# A minibinder against a PTS EIIA type-2 domain

The starting design is a 70-residue helical minibinder that lays its second helix across the target, a PTS EIIA type-2 domain-containing protein from Acidobacteriota. All structures and outcomes here are computed from predicted models of the interface, and none is measured.

Target sequence: MLLFQHLQPERVLIDPIVTGRDQLFRLFGDVFEGLRLVSSGSVVERSLKEREAILSTGIGEGWAIPHAQIPGAGRLLMAVSVHPQGIDYPAVDQVPVQLVFCLIGDRKTAADHLAGLARMARLARQAEALQRLVKAPSSEAFIDTLKAIEEG

Starting design: SKAKRAFEEIKKVGAKTKDPDVKVLQIFAVDRVIDNGDNLENDKVLISLLRKFLKAEGKDPEEFIKKYIQ

Modelled complex:
């Protein structure tokens, strides 16, 4: 699985104006609903908050991988947000989160969902991946950089 | 419930971990418990994740699996 193949520019949010994790989850929900990828952005927001409340997905070194299963997603859905100054997102090492990979799926995508999360975790271990991705000046540049990292 | 007992114990075992690789294993194990809570004993992916996670935390995986999964 290659993560860049699951992204379009409209689902890559460069330095969005949010105060923290909960507002970011609302924003992801709004994006998916506005693009008609889900029927309800509020279901996405609630599902992300409920899953995150069980165990934070701030995996350290500036990365978070929020995710949820929702009925009717029909396929693996991905969105990204980039925060050059960091946001307040609880993480294992207490480092401000600069890169958030959001993953939405349902029971039919369970295997691909796990593969996507594993790929995100592997990407987070690659030297300088965070720095290169956070410096992307646009959504298109972000995807091009991600593609170069994943194919390189 | 069995699922709640399982993921609460997974959270407790990993409460002090700061290793991102171990944190990812913890996250994946919790996800499997949430998603498959009515059939944990037959979830071979969960059992594999738990073996890796618990070994990294210095715990006996088979004791945990016997107590909380089976």
């Amino acid at each position: 699985m290659l993560l860049f193949q699951h992204l379009q520019p409209e689902r890559v949010l460069i330095d969005p104006i949010v105060t923290g994790r909960d507002q970011l989850f609302r924003l992801f929900g709004d994006v998916f609903e506005g693009l008609r990828l889900v029927s309800s952005g509020s279901v996405v927001e609630r599902s992300l908050k409920e899953r995150e409340a069980i165990l934070s997905t701030g995996i350290g070194e500036g990365w978070a991988i929020p995710h949820a299963q929702i009925p009717g997603a029909g396929r693996l859905l991905m969105a990204v947000s980039v925060h050059p100054q960091g946001i307040d997102y609880p993480a294992v090492d207490q480092v401000p989160v600069q890169l958030v990979f959001c993953l939405i799926g349902d029971r039919k995508t369970a295997a691909d969902h796990l593969a996507g999360l594993a790929r995100m975790a592997r990407l987070a271990r690659q030297a300088e991946a965070l720095q290169r991705l956070v410096k992307a000046p646009s959504s298109e540049a972000f995807i091009d950089t991600l593609k170069a990292i994943e194919e390189g | 419930s069995k699922a709640k007992r399982a993921f609460e114990e997974i959270k407790k075992v990993g409460a002090k971990t700061k290793d991102p690789d171990v944190k990812v294993l913890q996250i994946f194990a919790v996800d499997r418990v949430i998603d498959n809570g009515d059939n944990l004993e037959n979830d071979k992916v969960l059992i594999s994740l738990l073996r890796k996670f618990l070994k990294a935390e210095g715990k006996d995986p088979e004791e945990f699996i016997k107590k909380y999964i089976q």

At the start of helix 2, the binder's Asp21 forms a salt bridge with target Arg125. Further along, Gln26, Ile27 and Val30 gather around target Leu55, while Phe28 leans on the target helix carrying Leu114, Leu117 and Ala118. The binder's Asp31 pairs with target Arg51 and hydrogen bonds to target His67. Its Ile34 rests against target Ile54, as do Phe7 and Lys11 from helix 1.

Each step makes one swap in the baseline, the best design so far, and is judged against it.

## Helix 2 along target Ile54 and Leu55

Alanine in place of the binder's Ile34 is predicted to be neutral for binding, so the starting design remains the baseline. Isoleucine lies against target Ile54, which the short alanine hardly reaches. Elsewhere, the binder's Lys11 loses its hydrogen bond to the backbone of target Ile54, Val24 leaves target Ile59, and the Asp35 backbone lets go of target Arg107. The contacts do not explain why these losses cost so little.

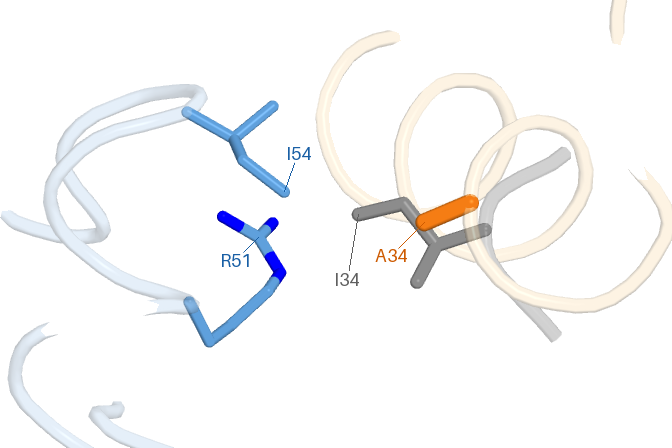
Alanine in place of Ile34, with the old side chain gray, the new one orange, and target Arg51 and Ile54 blue. Only one of the repeated predictions is pictured each time, with dashes for its possible hydrogen bonds; a bond that most other predictions lack is treated as absent in the text.

The likely effect of glutamate in place of the binder's Ile27 is that predicted binding gets far weaker. Isoleucine fits against target Leu55 and Thr57, whereas the variant cannot be placed reliably on the target, leaving no new contacts to inspect. Presumably a carboxylate pays heavily for shedding water in a spot suited to hydrocarbon. Ile27 stays.

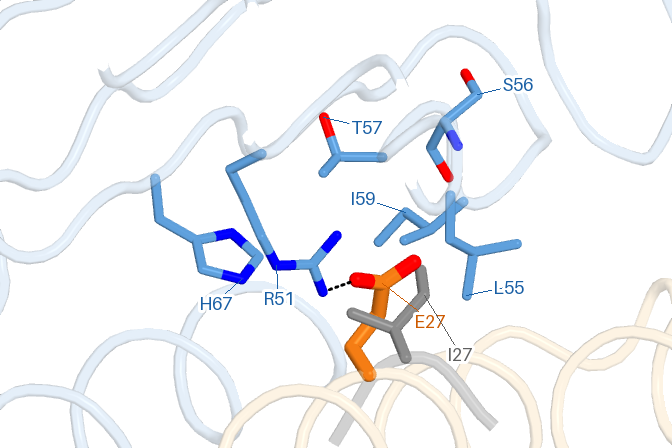
Glutamate in place of Ile27, with target Arg51, Leu55, Ser56, Thr57, Ile59 and His67.

With arginine in place of the binder's Val30, interaction with the target is expected to be strongly disfavoured, and the swap is dropped. Valine offers a compact nonpolar surface to target Leu55. With arginine the arrangement of the complex is uncertain, so we can only infer that its length, its charge or both are a poor match for that leucine.

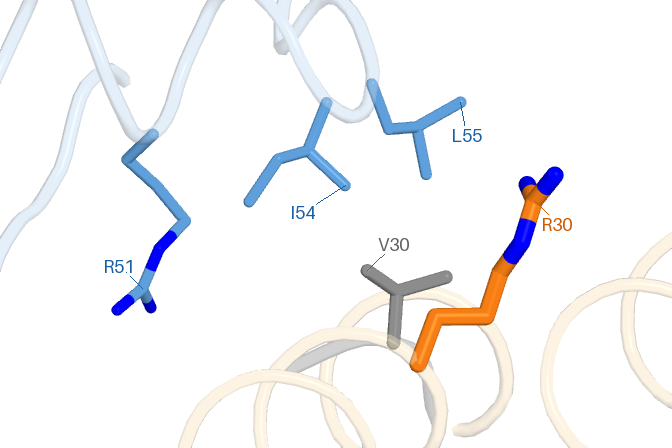
Arginine in place of Val30, near target Arg51, Ile54 and Leu55.

Histidine in place of the binder's Ile27 hurts predicted binding, though less than glutamate does. Again there is no dependable model of what replaces the contacts with target Leu55 and Thr57. A polar but largely uncharged ring may be easier to bury than a carboxylate while still fitting less well than isoleucine, which the baseline keeps.

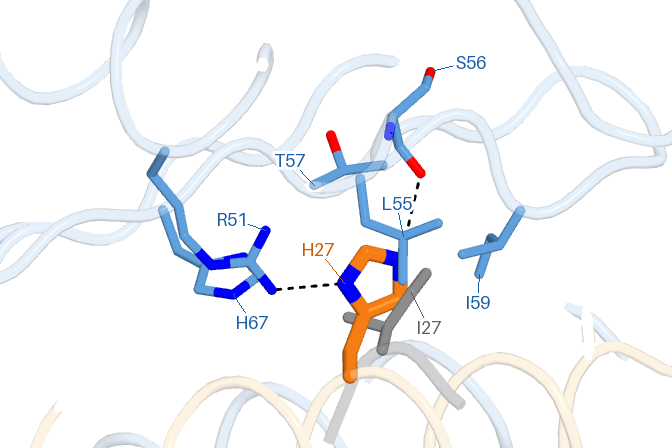
Histidine in place of Ile27, among target residues including Leu55, Thr57 and Ile59.

## The ends and middle of helix 2

With glutamate in place of the binder's Asp21, binding is predicted to get stronger, and this variant becomes the baseline. Both acids lie against target Arg125 and form a salt bridge with it. What is new is a contact between the neighbouring Pro20 and target Glu61. The extra methylene may let the charges meet more comfortably while this end of the helix settles onto the surface.

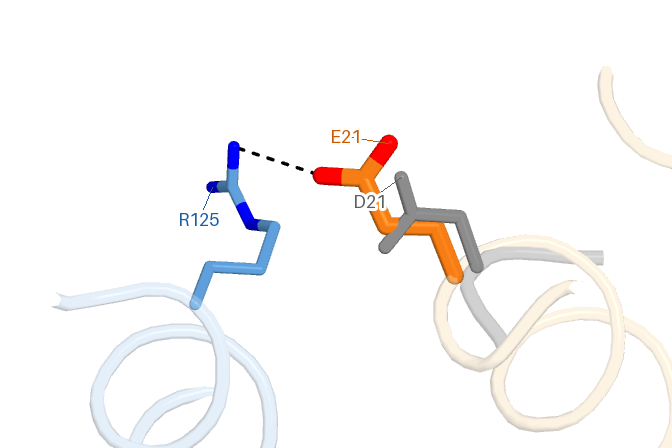
Glutamate in place of Asp21, beside target Arg125.

With leucine in place of the binder's Asp35, the modelled interaction is essentially unaffected, and the baseline holds. Aspartate only brushes target Gln69. Leucine finds a nonpolar partner in target Ala110, but the binder's Ile34 slips off target Ile54, so the gain and the loss may cancel.

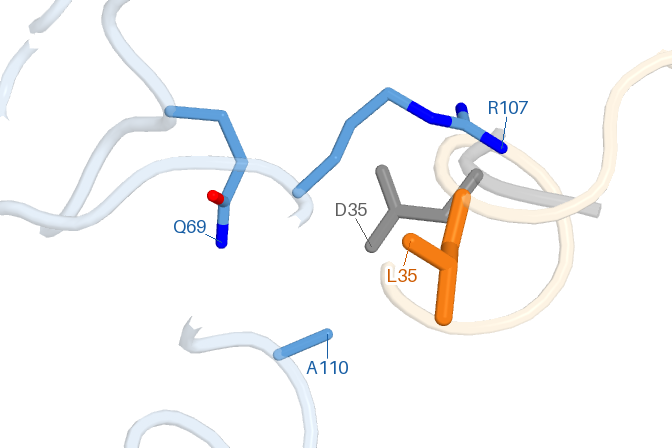
Leucine in place of Asp35, with target Gln69, Arg107 and Ala110.

Tryptophan in place of the binder's Gln26 is predicted to hurt binding badly and is set aside. Glutamine runs alongside target Leu55, while the tryptophan variant yields no trustworthy placement. A hydrophobic ring might seem a natural partner for leucine, but the rigid indole is probably too broad for the space a slender side chain occupies.

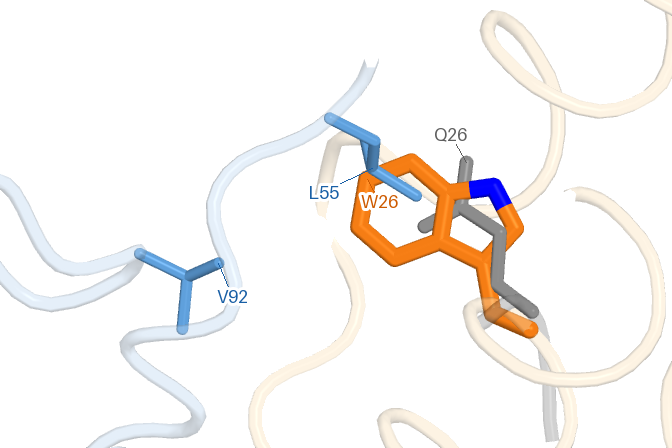
Tryptophan in place of Gln26, with target Leu55 and Val92.

## Helix 1 beside target Ile54

The expected effect of isoleucine in place of the binder's Phe7 is that binding gets much stronger. This swap joins Glu21 in the baseline. Phenylalanine presses against target Ile54, whereas isoleucine only grazes it, and the binder's Ile34 picks up a contact with target Arg51. Removing the ring may let helix 2 seat better, although the contacts alone hardly account for so large a gain.

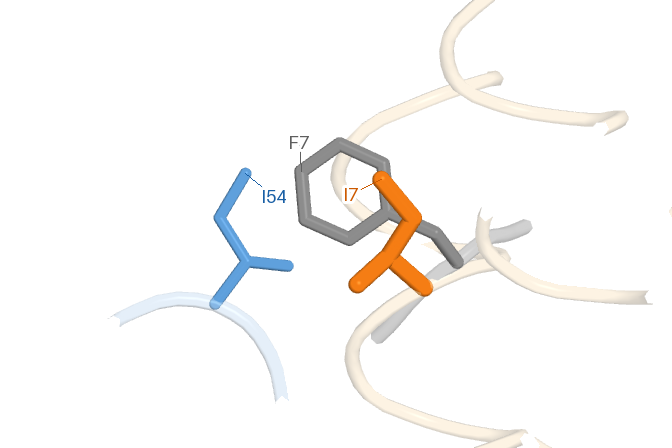
Isoleucine in place of Phe7, beside target Ile54.

## The target-facing side of helix 2

With tryptophan in place of the binder's Pro20, interaction with the target is predicted to be disfavoured, so proline stays. Proline touches target Glu61, while tryptophan spreads over target Ile59, Ala121, Ala124 and Arg125. The wider contact does not explain the poorer result. Proline is well suited to the first turn of a helix, and its rigidity or small size may be worth more than the added surface.

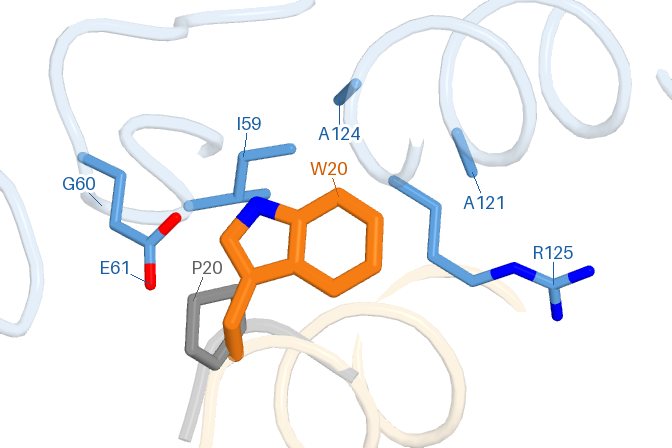
Tryptophan in place of Pro20, with target Ile59, Gly60, Glu61, Ala121, Ala124 and Arg125.

Methionine in place of the binder's Gln26 is neutral for computed binding and is not carried forward. Both side chains lie against target Leu55. The binder's Lys23 now touches that leucine too and hydrogen bonds to the backbone of target Ser56, without a net benefit. Taken with the tryptophan step at position 26, this suggests that a slim, flexible shape matters more here than the amide.

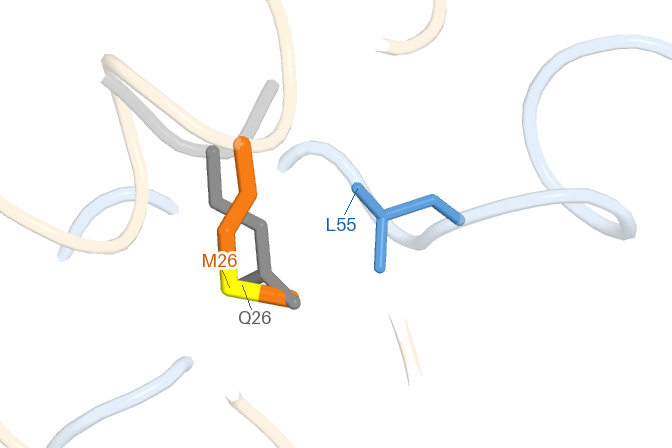
Methionine in place of Gln26, beside target Leu55.

The likely effect of valine in place of the binder's Asp31 is that modelled binding gets far weaker, and the aspartate is retained. Valine still touches target Arg51 and His67, but it can supply neither the salt bridge to the arginine nor the hydrogen bond to the histidine. The binder's Ile27 gains contact with target Leu55, while Pro20 parts from target Glu61. The main cost is probably that polar target groups are covered and left without a partner.

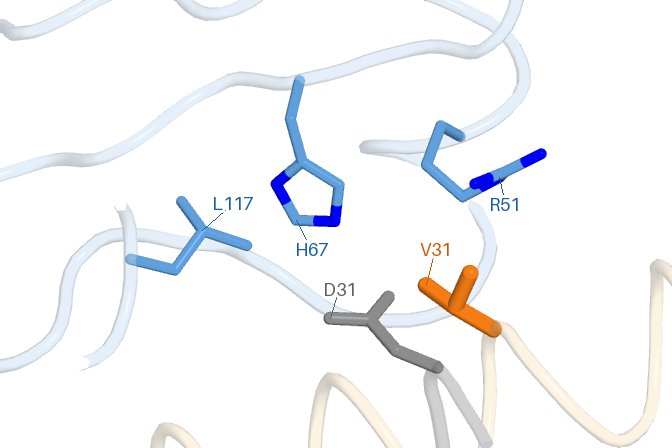
Valine in place of Asp31, with target Arg51, His67 and Leu117.

## Helix 3 and the rim of the interface

With alanine in place of the binder's Val45, the interaction is expected to be unaffected, and the baseline is unchanged. This helix 3 valine only skims target Leu114, and alanine makes no consistent contact with the target. There seems to be little to lose by trimming such a peripheral side chain.

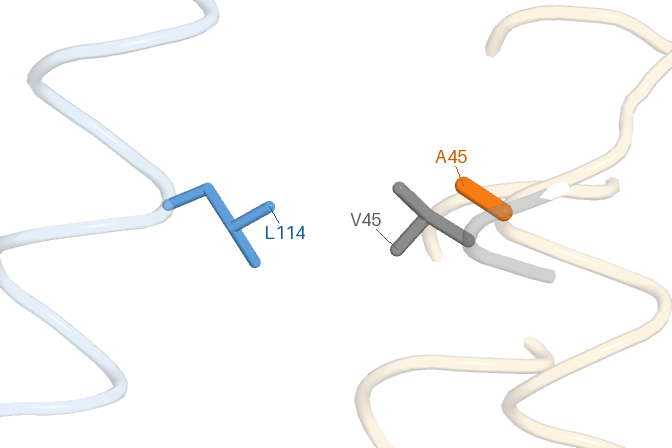
Alanine in place of Val45, near target Leu114.

Aspartate in place of the binder's Ile34 hurts predicted binding and is not kept. In this baseline, isoleucine touches both Arg51 and Ile54 of the target. Aspartate keeps only the Ile54 contact and forms no salt bridge with the arginine, while the binder's Asp31 stops resting against target His67. Since alanine is tolerated here, albeit in the starting design, the likelier problem is a charge beside a nonpolar side chain rather than lost bulk.

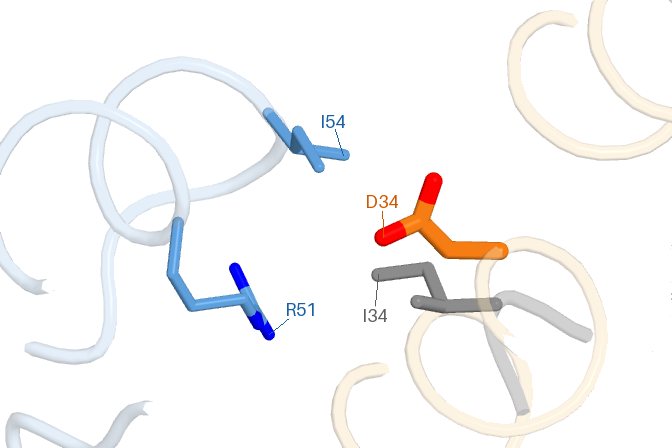
Aspartate in place of Ile34, with target Arg51 and Ile54.

With phenylalanine in place of the binder's Lys11, binding is predicted to get much weaker, so lysine stays. Lysine reaches from helix 1 to hydrogen bond with the backbone of target Ile54. Phenylalanine has no side-chain donor and finds no lasting contact, and the binder's Ile34 also loses target Arg51. Lysine may help locate this edge of the binder, but its bond also disappears in the neutral alanine swap at position 34, so that loss is unlikely to be the whole explanation.

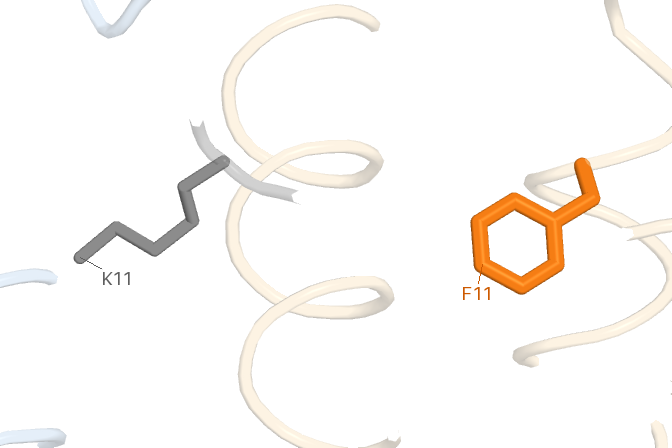
Phenylalanine in place of Lys11, with the old binder laid onto the new pose and no target residue near enough to draw.

## Helix 2 opposite target Leu117

With serine in place of the binder's Phe28, interaction with the target is predicted to be favoured. The swap enters the baseline alongside Ile7 and Glu21. Phenylalanine sits against target Leu117 and Ala118, whereas serine makes only glancing contact with target Leu114 and Leu117. The gains appear around the start of the helix, where the binder's Asp19 forms a salt bridge with target Arg125 and Pro20 meets target Ala124 and Arg125. Perhaps the ring props the helix up, and a smaller residue lets that end draw closer.

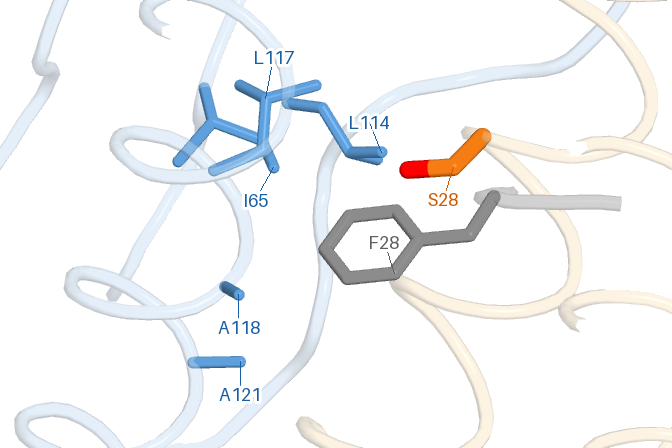
Serine in place of Phe28, with target Ile65, Leu114, Leu117, Ala118 and Ala121.

## The far end of helix 2 and the loop before the helix

Leucine in place of the binder's Ile34 is predicted to be neutral for binding, and isoleucine remains. Leucine holds on to target Ile54 but not Arg51, and the binder's Asp31 no longer lies against target His67. Aspartate at position 34 produces the same contact changes and fares worse, which supports the inference that its charge is the trouble.

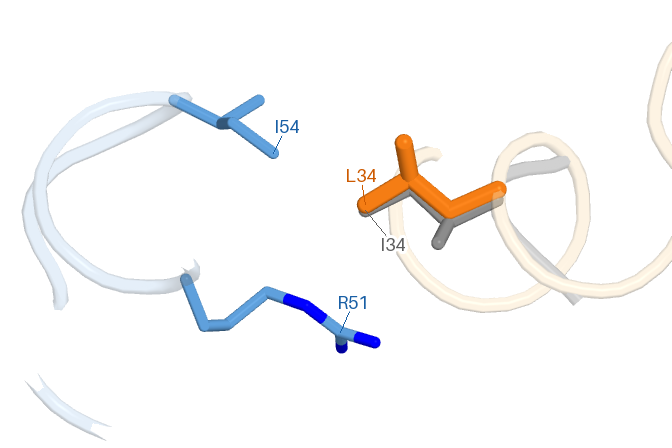
Leucine in place of Ile34, with target Arg51 and Ile54.

The expected effect of arginine in place of the binder's Lys18 is that binding gets neither stronger nor weaker, so the baseline stands. From its loop, lysine just reaches target Ile59 and Val92. Arginine lies against target Asp93 instead, but no salt bridge appears despite the opposite charges. Exchanging one peripheral contact for another seems to count for little.

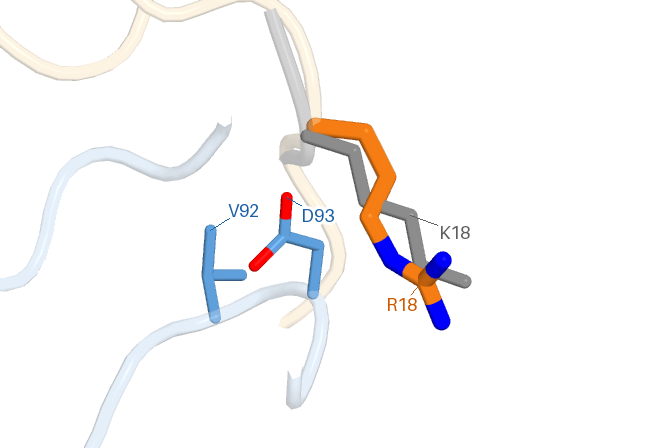
Arginine in place of Lys18, with target Val92 and Asp93.

## The interface as a whole

The best design overall has isoleucine in place of Phe7, glutamate in place of Asp21 and serine in place of Phe28. It ranks far above the start in predicted binding, and its interface is modelled with confidence.

Final design: SKAKRAIEEIKKVGAKTKDPEVKVLQISAVDRVIDNGDNLENDKVLISLLRKFLKAEGKDPEEFIKKYIQ

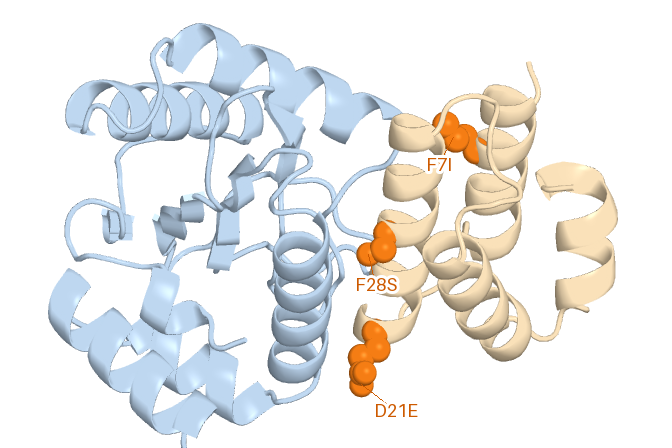
The final complex, with the target pale blue, the binder pale orange and the side chains that differ from the start as orange spheres.

The predictions favour a helix with a compact nonpolar centre flanked by acidic anchors. Around target Leu55, that means aliphatic side chains such as the binder's Ile27 and Val30, with a slender glutamine or methionine at position 26. To one side, the binder's Asp31 supplies a carboxylate for target Arg51 and His67. To the other, Glu21 and Asp19 pair with target Arg125, and proline is preferred to tryptophan at binder position 20. The binder's Lys23 and Val24 cover target Ile59, and its Leu49 meets target Leu114, though no swap tests these positions.

Near target Ile54, the models favour keeping the binder's Lys11 and accept isoleucine, leucine or alanine at position 34, while the swaps tried at binder positions 18, 35 and 45 make little difference. They disfavour polar or charged residues at 27, arginine at 30, aspartate at 34 and a nonpolar replacement for Asp31. Large aromatic rings also deserve caution: at binder positions 7, 11, 20, 26 and 28, a less bulky side chain gives better predicted binding, even where the ring touches more of the target.